Interviewer: What surface does this antibody Fv cover on its target, the phage gp6-like head-tail connector protein from Sphingobium?

The target sequence: MAALVDLDEMKIQLRMLSGDFDAEINTWITTAHARIVRHIKATDEAIAEMSEIDRAALKVAEILAVKALFEGDKDAPMTGAVLTVLHDFRDPSMA

The starting binder: VH: EVQLVQSGAEVKKPGASVKVSCKASGYTFTDHFIHWVRQAPGQGLEWIGGIVAKYGTAFYRRKFQGRVTMTADTSTSTVYMELSSLRSEDTAVYYCARELEFFSIALAYWGQGTLVTVSS VL: DVQVTQSPSSLSASVGDRVTITCRSSQSSYRGYYTPKASWYLHKPGKAPQLLIYENSNRASGVPDRFSGSGSGTDFTLTISSLQPEDFATYYCQQAHYDYITFGQGTKVEIK

Predicted complex (target, then binder):
Amino acid sequence: MAALVDLDEMKIQLRMLSGDFDAEINTWITTAHARIVRHIKATDEAIAEMSEIDRAALKVAEILAVKALFEGDKDAPMTGAVLTVLHDFRDPSMA
Amino acid sequence: EVQLVQSGAEVKKPGASVKVSCKASGYTFTDHFIHWVRQAPGQGLEWIGGIVAKYGTAFYRRKFQGRVTMTADTSTSTVYMELSSLRSEDTAVYYCARELEFFSIALAYWGQGTLVTVSS
Amino acid sequence: DVQVTQSPSSLSASVGDRVTITCRSSQSSYRGYYTPKASWYLHKPGKAPQLLIYENSNRASGVPDRFSGSGSGTDFTLTISSLQPEDFATYYCQQAHYDYITFGQGTKVEIK
């Protein structure tokens, strides 16, 4: 699975100076990506075909979800802020 | 060869500001943190902050927050540290240093140091 | 803030002696997720600090093999196996703690 945010950028977003958390942050990125992909019902292939603007919005959602995990909200990375960003990505065919 | 060359010594009065430069060469300037570390007379090493130009991001030790500003000029491969509202306890040698590898926190390459003296 | 404490603060030794300096952090700095690593520096008056050891035990380029580092968790050690005249200096350990860097207070090694 190819997450939208990479490790180095995520460390900057977390305001970290060191690589001492790299294993934990990688796990958080993978978890956040998997939860977002499941929530919007998309494949990685479908995401790769999205516009740059749409992928940037999903990347913001990933960053926010990782921040929630970092802040100790380990059971609920899908915060209200994350869900607000993802609202526009719901499968319209379910209507 | 990685080199960091700093600006010359400064004498300042309390309440003034100082801006120290650190010109980098021998590597891709945007791809590493440059850190600032000082040593006051009779004291140990003290980290002030760091900056990485690729992300335009500076990190400051809390005690310096609000008094320090770090900037990078990619066209000249130069980092600046500005410290304002100077006090006598800010008298120190100020070093810039580049980390060994990105996010490694090991400070492998050092400038020659800049003495800043704050006296009335 | 996490405290980083070196022992001893100073020592006197003869050329050829084995010297051991310890560095202890008071705890992990953030939420139990932090696994700190230590770096060690040599600093002489009038010169810039020199990196000796990084990531607990790796010697920096050009550092003689009489310098070694060890430790994990909160306890780290720098050892000089056979002290040389050029090793008279102050030694600092250094750790990062999430969003800041801390140096130990220093250990001054004086030659008898």
């Amino acid at each position: 699975m190819a997450a939208l945010v990479d490790l180095d950028e995520m460390k900057i977003q977390l305001r970290m100076l060191s690589g001492d958390f790299d294993a934990e942050i990688n796990t958080w990125i993978t978890t956040a990506h998997a939860r977002i992909v499941r929530h919007i019902k998309a494949t990685d292939e479908a995401i790769a075909e999205m516009s740059e603007i749409d992928r940037a919005a999903l990347k913001v959602a990933e960053i926010l979800a990782v921040k929630a995990l970092f802040e100790g909200d380990k059971d609920a990375p899908m915060t209200g802020a994350v869900l607000t960003v993802l609202h526009d990505f719901r499968d319209p065919s379910m209507a | 060869e990685v080199q960091l060359v700093q600006s010359g010594a400064e004498v300042k009065k309390p309440g003034a500001s100082v801006k120290v430069s650190c010109k980098a060469s021998g590597y891709t300037f945007t791809d590493h943190f440059i850190h600032w570390v000082r040593q006051a007379p009779g004291q140990g090493l003290e980290w002030i902050g760091g900056i990485v130009a690729k992300y335009g991001t500076a990190f400051y030790r809390r005690k310096f927050q609000g008094r320090v500003t770090m900037t990078a000029d990619t066209s000249t491969s130069t980092v600046y540290m500005e410290l304002s509202s100077l006090r006598s306890e800010d008298t120190a040698v100020y070093y810039c240093a580049r980390e060994l590898e990105f996010f490694s926190i090991a400070l492998a390459y050092w400038g020659q140091g800049t003495l800043v003296t704050v006296s009335s | 803030d996490v405290q980083v404490t070196q022992s001893p603060s100073s020592l006197s030794a003869s050329v050829g002696d084995r010297v051991t300096i310890t560095c202890r952090s008071s705890q992990s700095s953030y939420r139990g997720y932090y696994t700190p690593k230590a770096s060690w520096y040599l600093h002489k008056p009038g010169k810039a600090p020199q990196l000796l050891i990084y990531e607990n035990s790796n010697r920096a380029s050009g550092v003689p093999d009489r310098f070694s580092g060890s430790g994990s968790g909160t306890d780290f050690t720098l050892t000089i196996s056979s002290l040389q005249p050029e090793d008279f200096a102050t030694y600092y350990c250094q750790q990062a703690h999430y969003d800041y860097i801390t140096f130990g207070q220093g250990t001054k090694v004086e030659i008898k």

Designer: It covers a loop from Arg15 to Phe21, the preceding helix around Asp8 and Ile12, and nearby Phe70. Binder residues are marked HC or LC for heavy or light chain, unmarked ones are the target's, and numbering is sequential along each chain. All structures and binding outcomes here are computed predictions, not measurements.

Interviewer: The first round changes HC phenylalanine 33 to valine, HC valine 52 to proline, HC tyrosine 55 to phenylalanine and LC aspartate 99 to proline. The two original rings contact Leu17, Glu9 and Ile12; the others only graze the target. Is association disrupted?

Designer: Yes, severely in the prediction. No reliable pose emerges, and no single mutation can be blamed.

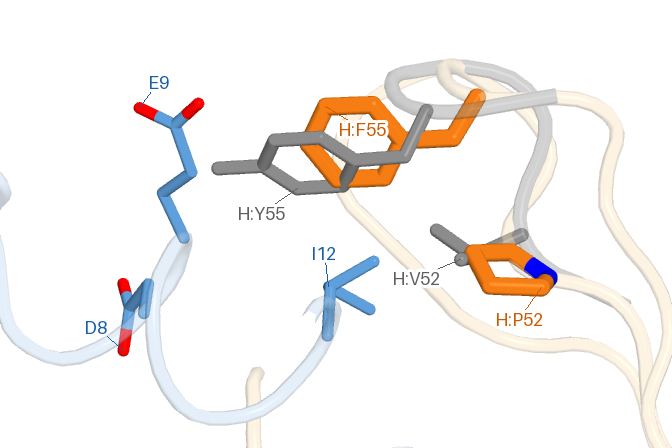
HC tyrosine 55 to phenylalanine and HC valine 52 to proline, overlaid on the parent's pose, with old side chains gray, new ones orange and target Asp8, Glu9 and Ile12 blue. Here and below, any dashes link polar atoms that lie close in one sampled model; the discussion ignores those that don't recur across predictions.

Interviewer: HC Phe103 touches Asp8, Lys11, Ile12, Leu17 and Ser18, and shares a backbone hydrogen bond with Gly19. Is HC phenylalanine 103 to aspartate worth keeping?

Designer: No, predicted binding declines sharply, leaving the pose uncertain. A carboxylate probably sacrifices the ring's packing and repels Asp8.

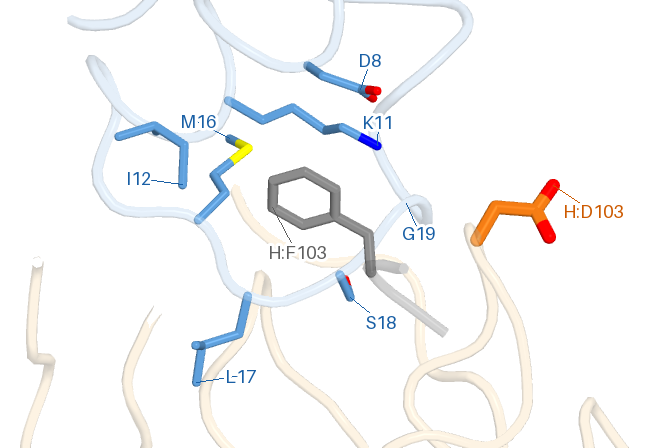
HC phenylalanine 103 to aspartate, overlaid near Asp8, Lys11 and Leu17.

Interviewer: Next come HC threonine 57 to leucine, LC tyrosine 33 to asparagine, LC tyrosine 34 to glutamate and LC lysine 37 to aspartate. The threonine meets Ile12, the tyrosines cover Asp20, Phe21, Glu24 and Trp28, and the lysine brushes Asp20. Does the hold strengthen?

Designer: No, modelled binding is far weaker, with no dependable pose. Two new acids near Asp20 may contribute.

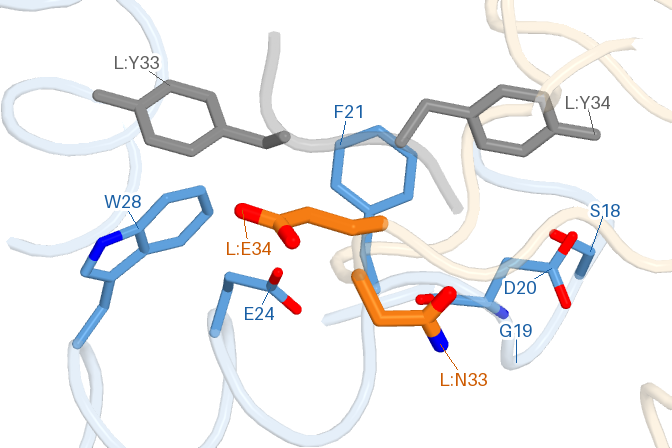
LC tyrosine 33 to asparagine and LC tyrosine 34 to glutamate, overlaid near Asp20, Phe21 and Glu24.

Interviewer: LC Ile101 just reaches Leu17. What happens with LC isoleucine 101 to tryptophan?

Designer: Predicted binding falls steeply. The placement is unresolved, but an indole may be too bulky beside Leu17.

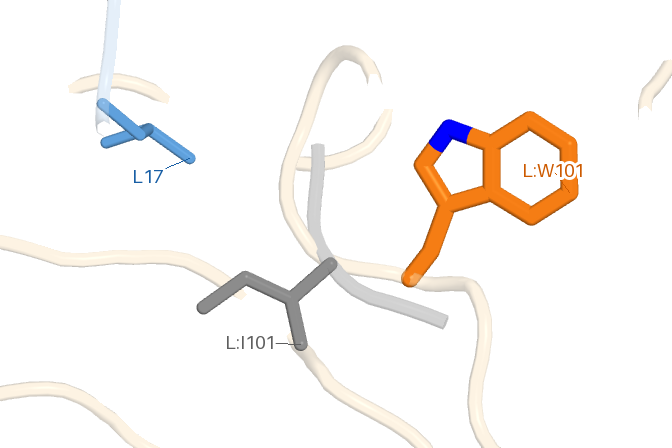
LC isoleucine 101 to tryptophan, overlaid near Leu17.

Interviewer: LC Tyr30 rests against Phe21 and Phe70. Does LC tyrosine 30 to leucine disrupt association?

Designer: Yes, heavily, according to a prediction that settles on no pose. Leucine may fit those two rings less well than another aromatic does.

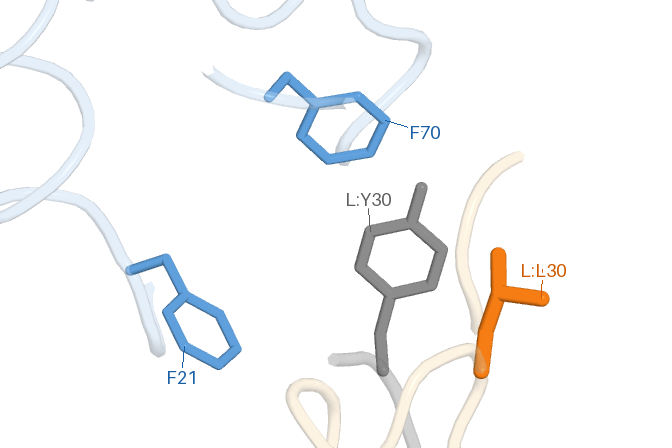
LC tyrosine 30 to leucine, with Phe21 and Phe70.

Interviewer: Consider HC phenylalanine 103 to proline, LC tyrosine 33 to phenylalanine, LC threonine 35 to valine and LC alanine 96 to serine. The rings' partners include Leu17 and Phe21; the small residues skim Asp20 and Ser18. Is this set worth adopting?

Designer: No, computed binding is much worse and the pose unclear. Proline removes both a ring and a backbone NH, a plausible cause that this round doesn't isolate.

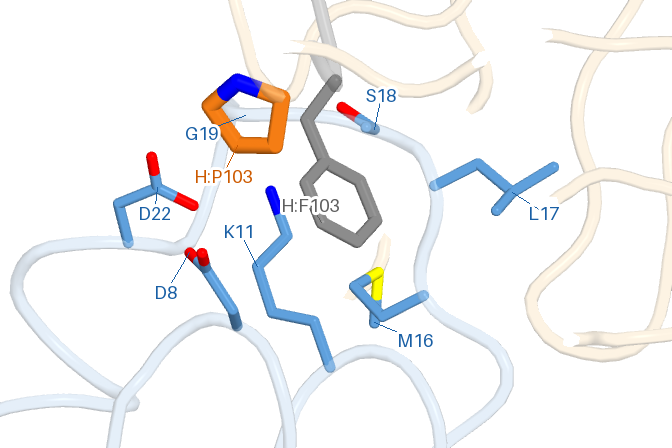
HC phenylalanine 103 to proline, with Asp8, Leu17 and Gly19.

Interviewer: HC Tyr55 lies against Glu9 and Ile12. Does HC tyrosine 55 to phenylalanine alone strengthen the hold?

Designer: Yes, predicted binding strengthens, and this becomes the parent. The ring keeps both contacts and adds Asp8, perhaps settling against the helix more easily without a hydroxyl to desolvate. The first round's loss therefore probably involves its other mutations.

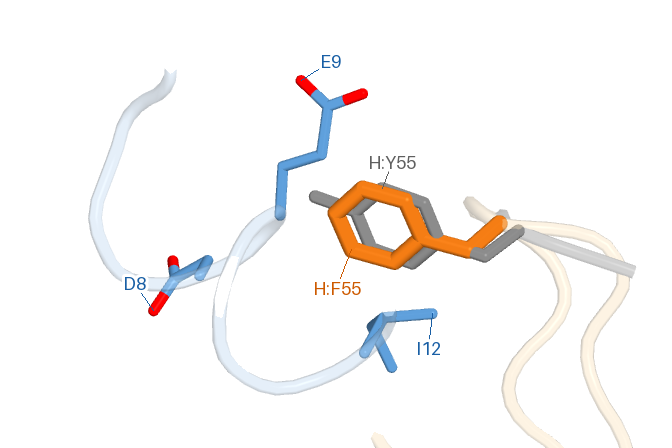
HC tyrosine 55 to phenylalanine, with Asp8, Glu9 and Ile12.

Interviewer: HC His35 lightly touches Leu17. What happens with HC histidine 35 to methionine?

Designer: Binding is expected to drop greatly, and no trustworthy pose remains. Such a slight contact doesn't explain the loss.

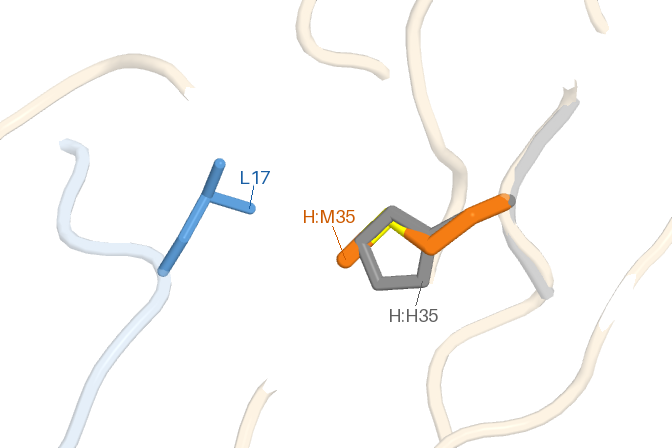
HC histidine 35 to methionine, overlaid near Leu17.

Interviewer: HC Phe103 spans the helix and loop, from Asp8 to Gly19. Does HC phenylalanine 103 to arginine disrupt association?

Designer: Yes, predicted association suffers badly, with no clear pose. Both charges now fare poorly here, suggesting that the ring's fit matters more than pairing with Asp8 or Lys11.

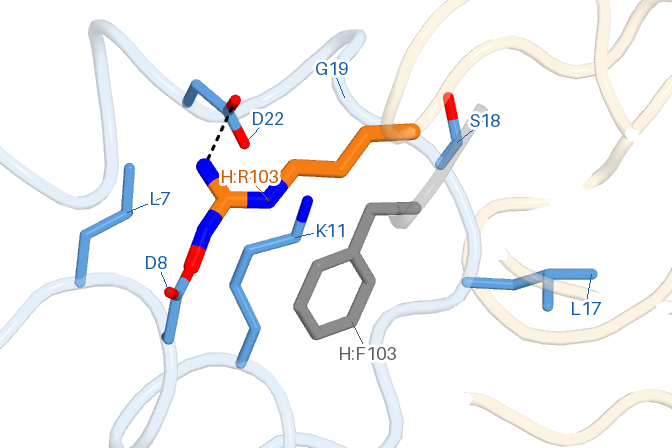
HC phenylalanine 103 to arginine, with Asp8, Lys11 and Leu17.

Interviewer: HC Ile105 contacts Leu17 and Ser18. Would HC isoleucine 105 to threonine be worth keeping?

Designer: Yes, modelled binding improves, so it joins the parent. Threonine retains both contacts, and LC Ile101 now presses against Leu17. A smaller branched side chain may let the loop seat more closely.

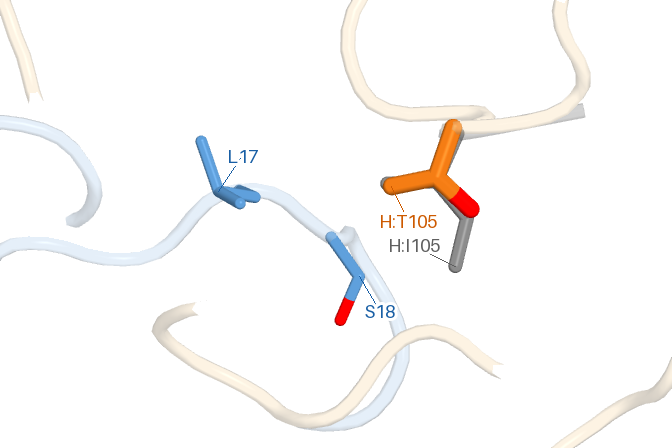
HC isoleucine 105 to threonine, with Leu17 and Ser18.

Interviewer: LC Tyr33 touches Phe21, Glu24 and Trp28. Does LC tyrosine 33 to asparagine alone tighten the hold?

Designer: No, predicted binding stays roughly level, and the parent stands. Asparagine only grazes Glu24, and neighbors lose contacts with Phe70 and Glu71. LC Arg31 picks up Phe21, which may compensate.

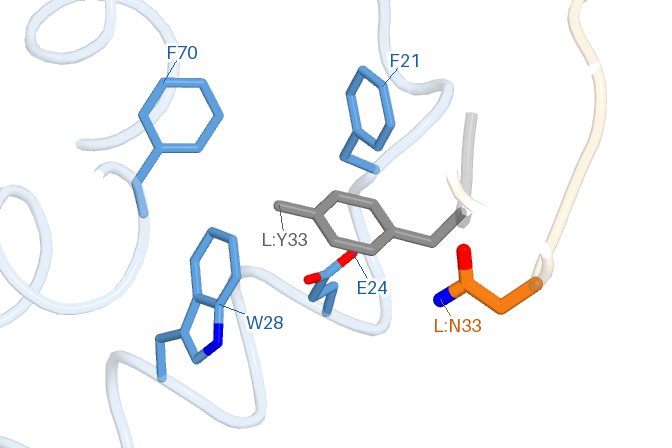
LC tyrosine 33 to asparagine, with Phe21, Glu24 and Trp28.

Interviewer: Now take HC phenylalanine 103 to arginine, LC tyrosine 30 to phenylalanine, LC tyrosine 33 to leucine and LC aspartate 99 to valine. The rings' contacts include Leu17, Phe21 and Phe70; the aspartate brushes Arg15 and Leu17. What happens to binding?

Designer: It plunges in the prediction, with no credible pose. The arginine, already damaging alone, could account for that.

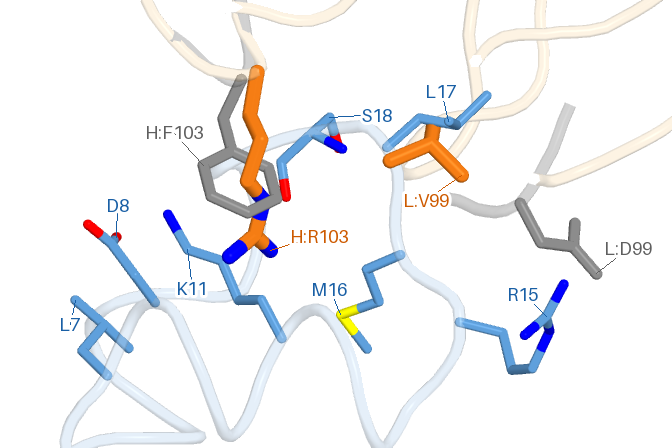
HC phenylalanine 103 to arginine and LC aspartate 99 to valine, overlaid near Asp8, Arg15 and Leu17.

Interviewer: Another round changes HC histidine 32 to tyrosine, LC arginine 31 to phenylalanine, LC tyrosine 98 to glycine and LC tyrosine 100 to threonine. The histidine has no stable contact, and the arginine hydrogen-bonds to the Phe70 and Glu71 backbone. LC Tyr98 touches Met16, Phe21 and Phe70 and bonds to Leu17, which LC Tyr100 skims. Is association disrupted?

Designer: No, predicted association is about the same, and the parent stays. Neither new ring finds a steady partner and some light-chain packing disappears, while LC Tyr34 gains a hydrogen bond to Asp20. Glycine keeps the backbone bond to Leu17, which may be why losing that side chain is tolerated.

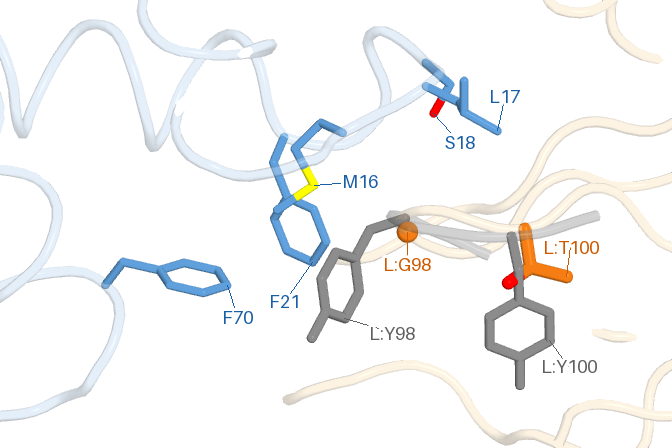
LC tyrosine 98 to glycine and LC tyrosine 100 to threonine, with Met16, Leu17 and Phe70.

Interviewer: Suppose LC arginine 31 to phenylalanine and LC tyrosine 100 to threonine instead accompany LC tyrosine 98 to lysine and HC phenylalanine 102 to serine. That heavy-chain ring leans on Asp8. Are these worth keeping?

Designer: Yes, computed binding improves, and all four enter the parent. LC Lys98 keeps the Leu17 bond and contacts Arg15 and Phe70, LC Phe31 meets Phe70, and LC Asp99 reaches Arg15. The serine and threonine make only glancing contact, and LC Tyr33 leaves Trp28. Better packing around Arg15 may help, though no mutation earns the credit alone.

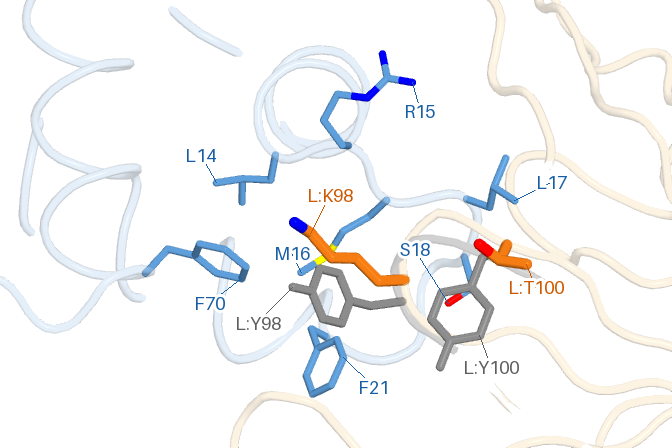
LC tyrosine 98 to lysine and LC tyrosine 100 to threonine, with Arg15, Leu17 and Phe70.

Interviewer: With that lysine against Arg15 and Phe70, does LC lysine 98 to tryptophan strengthen the hold?

Designer: No, predicted binding weakens. Tryptophan keeps the backbone bond and touches Met16, Phe21 and Phe70, but leaves Arg15. HC Ala58 also loses its bond to Arg15, and HC Phe59 leaves Met16, so a looser grip on this stretch may be the cost.

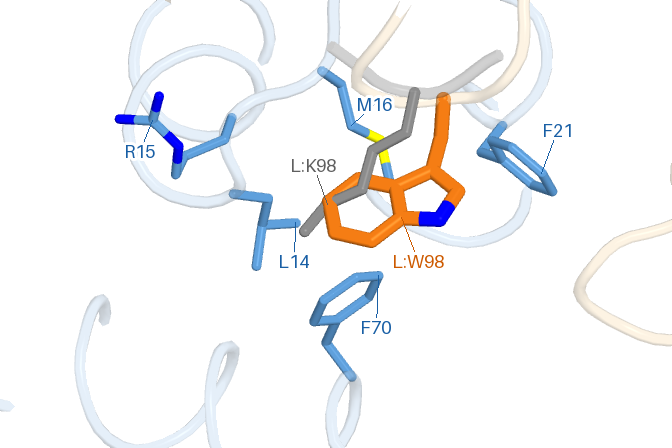
LC lysine 98 to tryptophan, with Arg15, Met16, Phe21 and Phe70.

Interviewer: HC Phe103 still bridges the Asp8 helix and Leu17 loop. What happens with HC phenylalanine 103 to leucine?

Designer: Modelled binding goes far down. Leucine touches only Leu7 and Asp8, losing the Gly19 bond, and new light-chain contacts with the loop apparently cannot compensate. Hydrophobicity without the ring's shape seems insufficient.

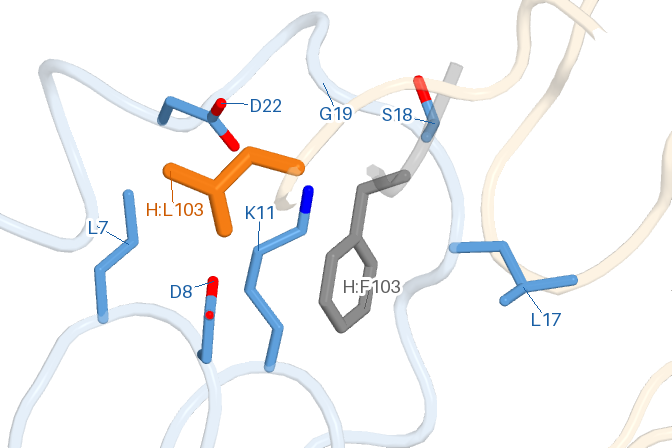
HC phenylalanine 103 to leucine, with Leu7, Asp8 and Gly19.

Interviewer: The HC Ala58 backbone hydrogen-bonds to Arg15. Does HC alanine 58 to tryptophan disrupt association?

Designer: Yes, association is predicted to weaken. That bond survives and others form to Arg15 and Asp8, but HC Phe103 loses Ser18 and Gly19, and HC Phe59 loses Met16. The added bulk may shift the heavy chain's seating.

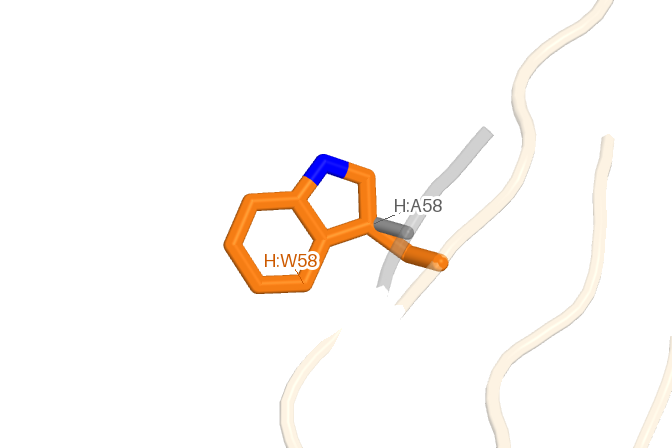
HC alanine 58 to tryptophan, with no target residue close enough to draw.

Interviewer: Which design comes out best, and what does this target want?

Designer: The best carries HC Phe55, HC Ser102, HC Thr105, LC Phe31, LC Lys98 and LC Thr100. Its predicted binding is far better than the start's, with moderate confidence in the interface.

Its sequence: VH: EVQLVQSGAEVKKPGASVKVSCKASGYTFTDHFIHWVRQAPGQGLEWIGGIVAKFGTAFYRRKFQGRVTMTADTSTSTVYMELSSLRSEDTAVYYCARELESFSTALAYWGQGTLVTVSS VL: DVQVTQSPSSLSASVGDRVTITCRSSQSSYFGYYTPKASWYLHKPGKAPQLLIYENSNRASGVPDRFSGSGSGTDFTLTISSLQPEDFATYYCQQAHKDTITFGQGTKVEIK

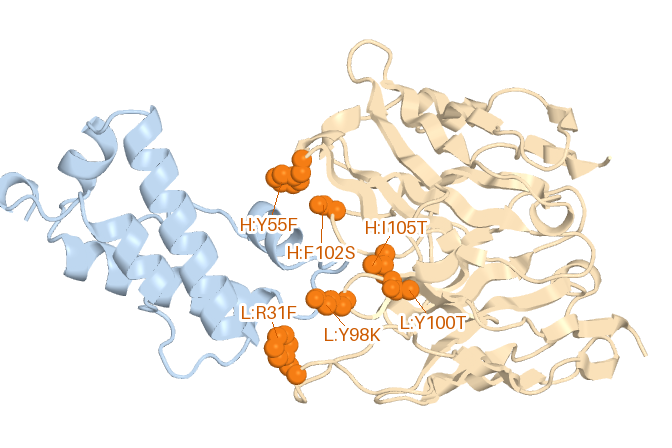
The final complex, with the target pale blue, the binder pale orange and side chains changed from the start as orange spheres.

Designer: The predictions favor enclosing Leu17 with HC Phe33, HC Trp47, HC Phe59 and LC Ile101, plus a compact threonine at HC 105. They favor phenylalanine at HC 103 to bridge helix and loop, and at HC 55 against the helix. Backbone hydrogen bonds from HC 58, HC 103 and LC 98 hold the loop, with lysine preferred over tryptophan at LC 98. LC Tyr30 and LC Phe31 cover Phe70, while LC Lys37 pairs with Asp20.

They argue against replacing HC Phe103, against leucine at LC 30 or methionine at HC 35, and against tryptophan at LC 101 or HC 58. More tentatively, they discourage adding acids beside Asp20.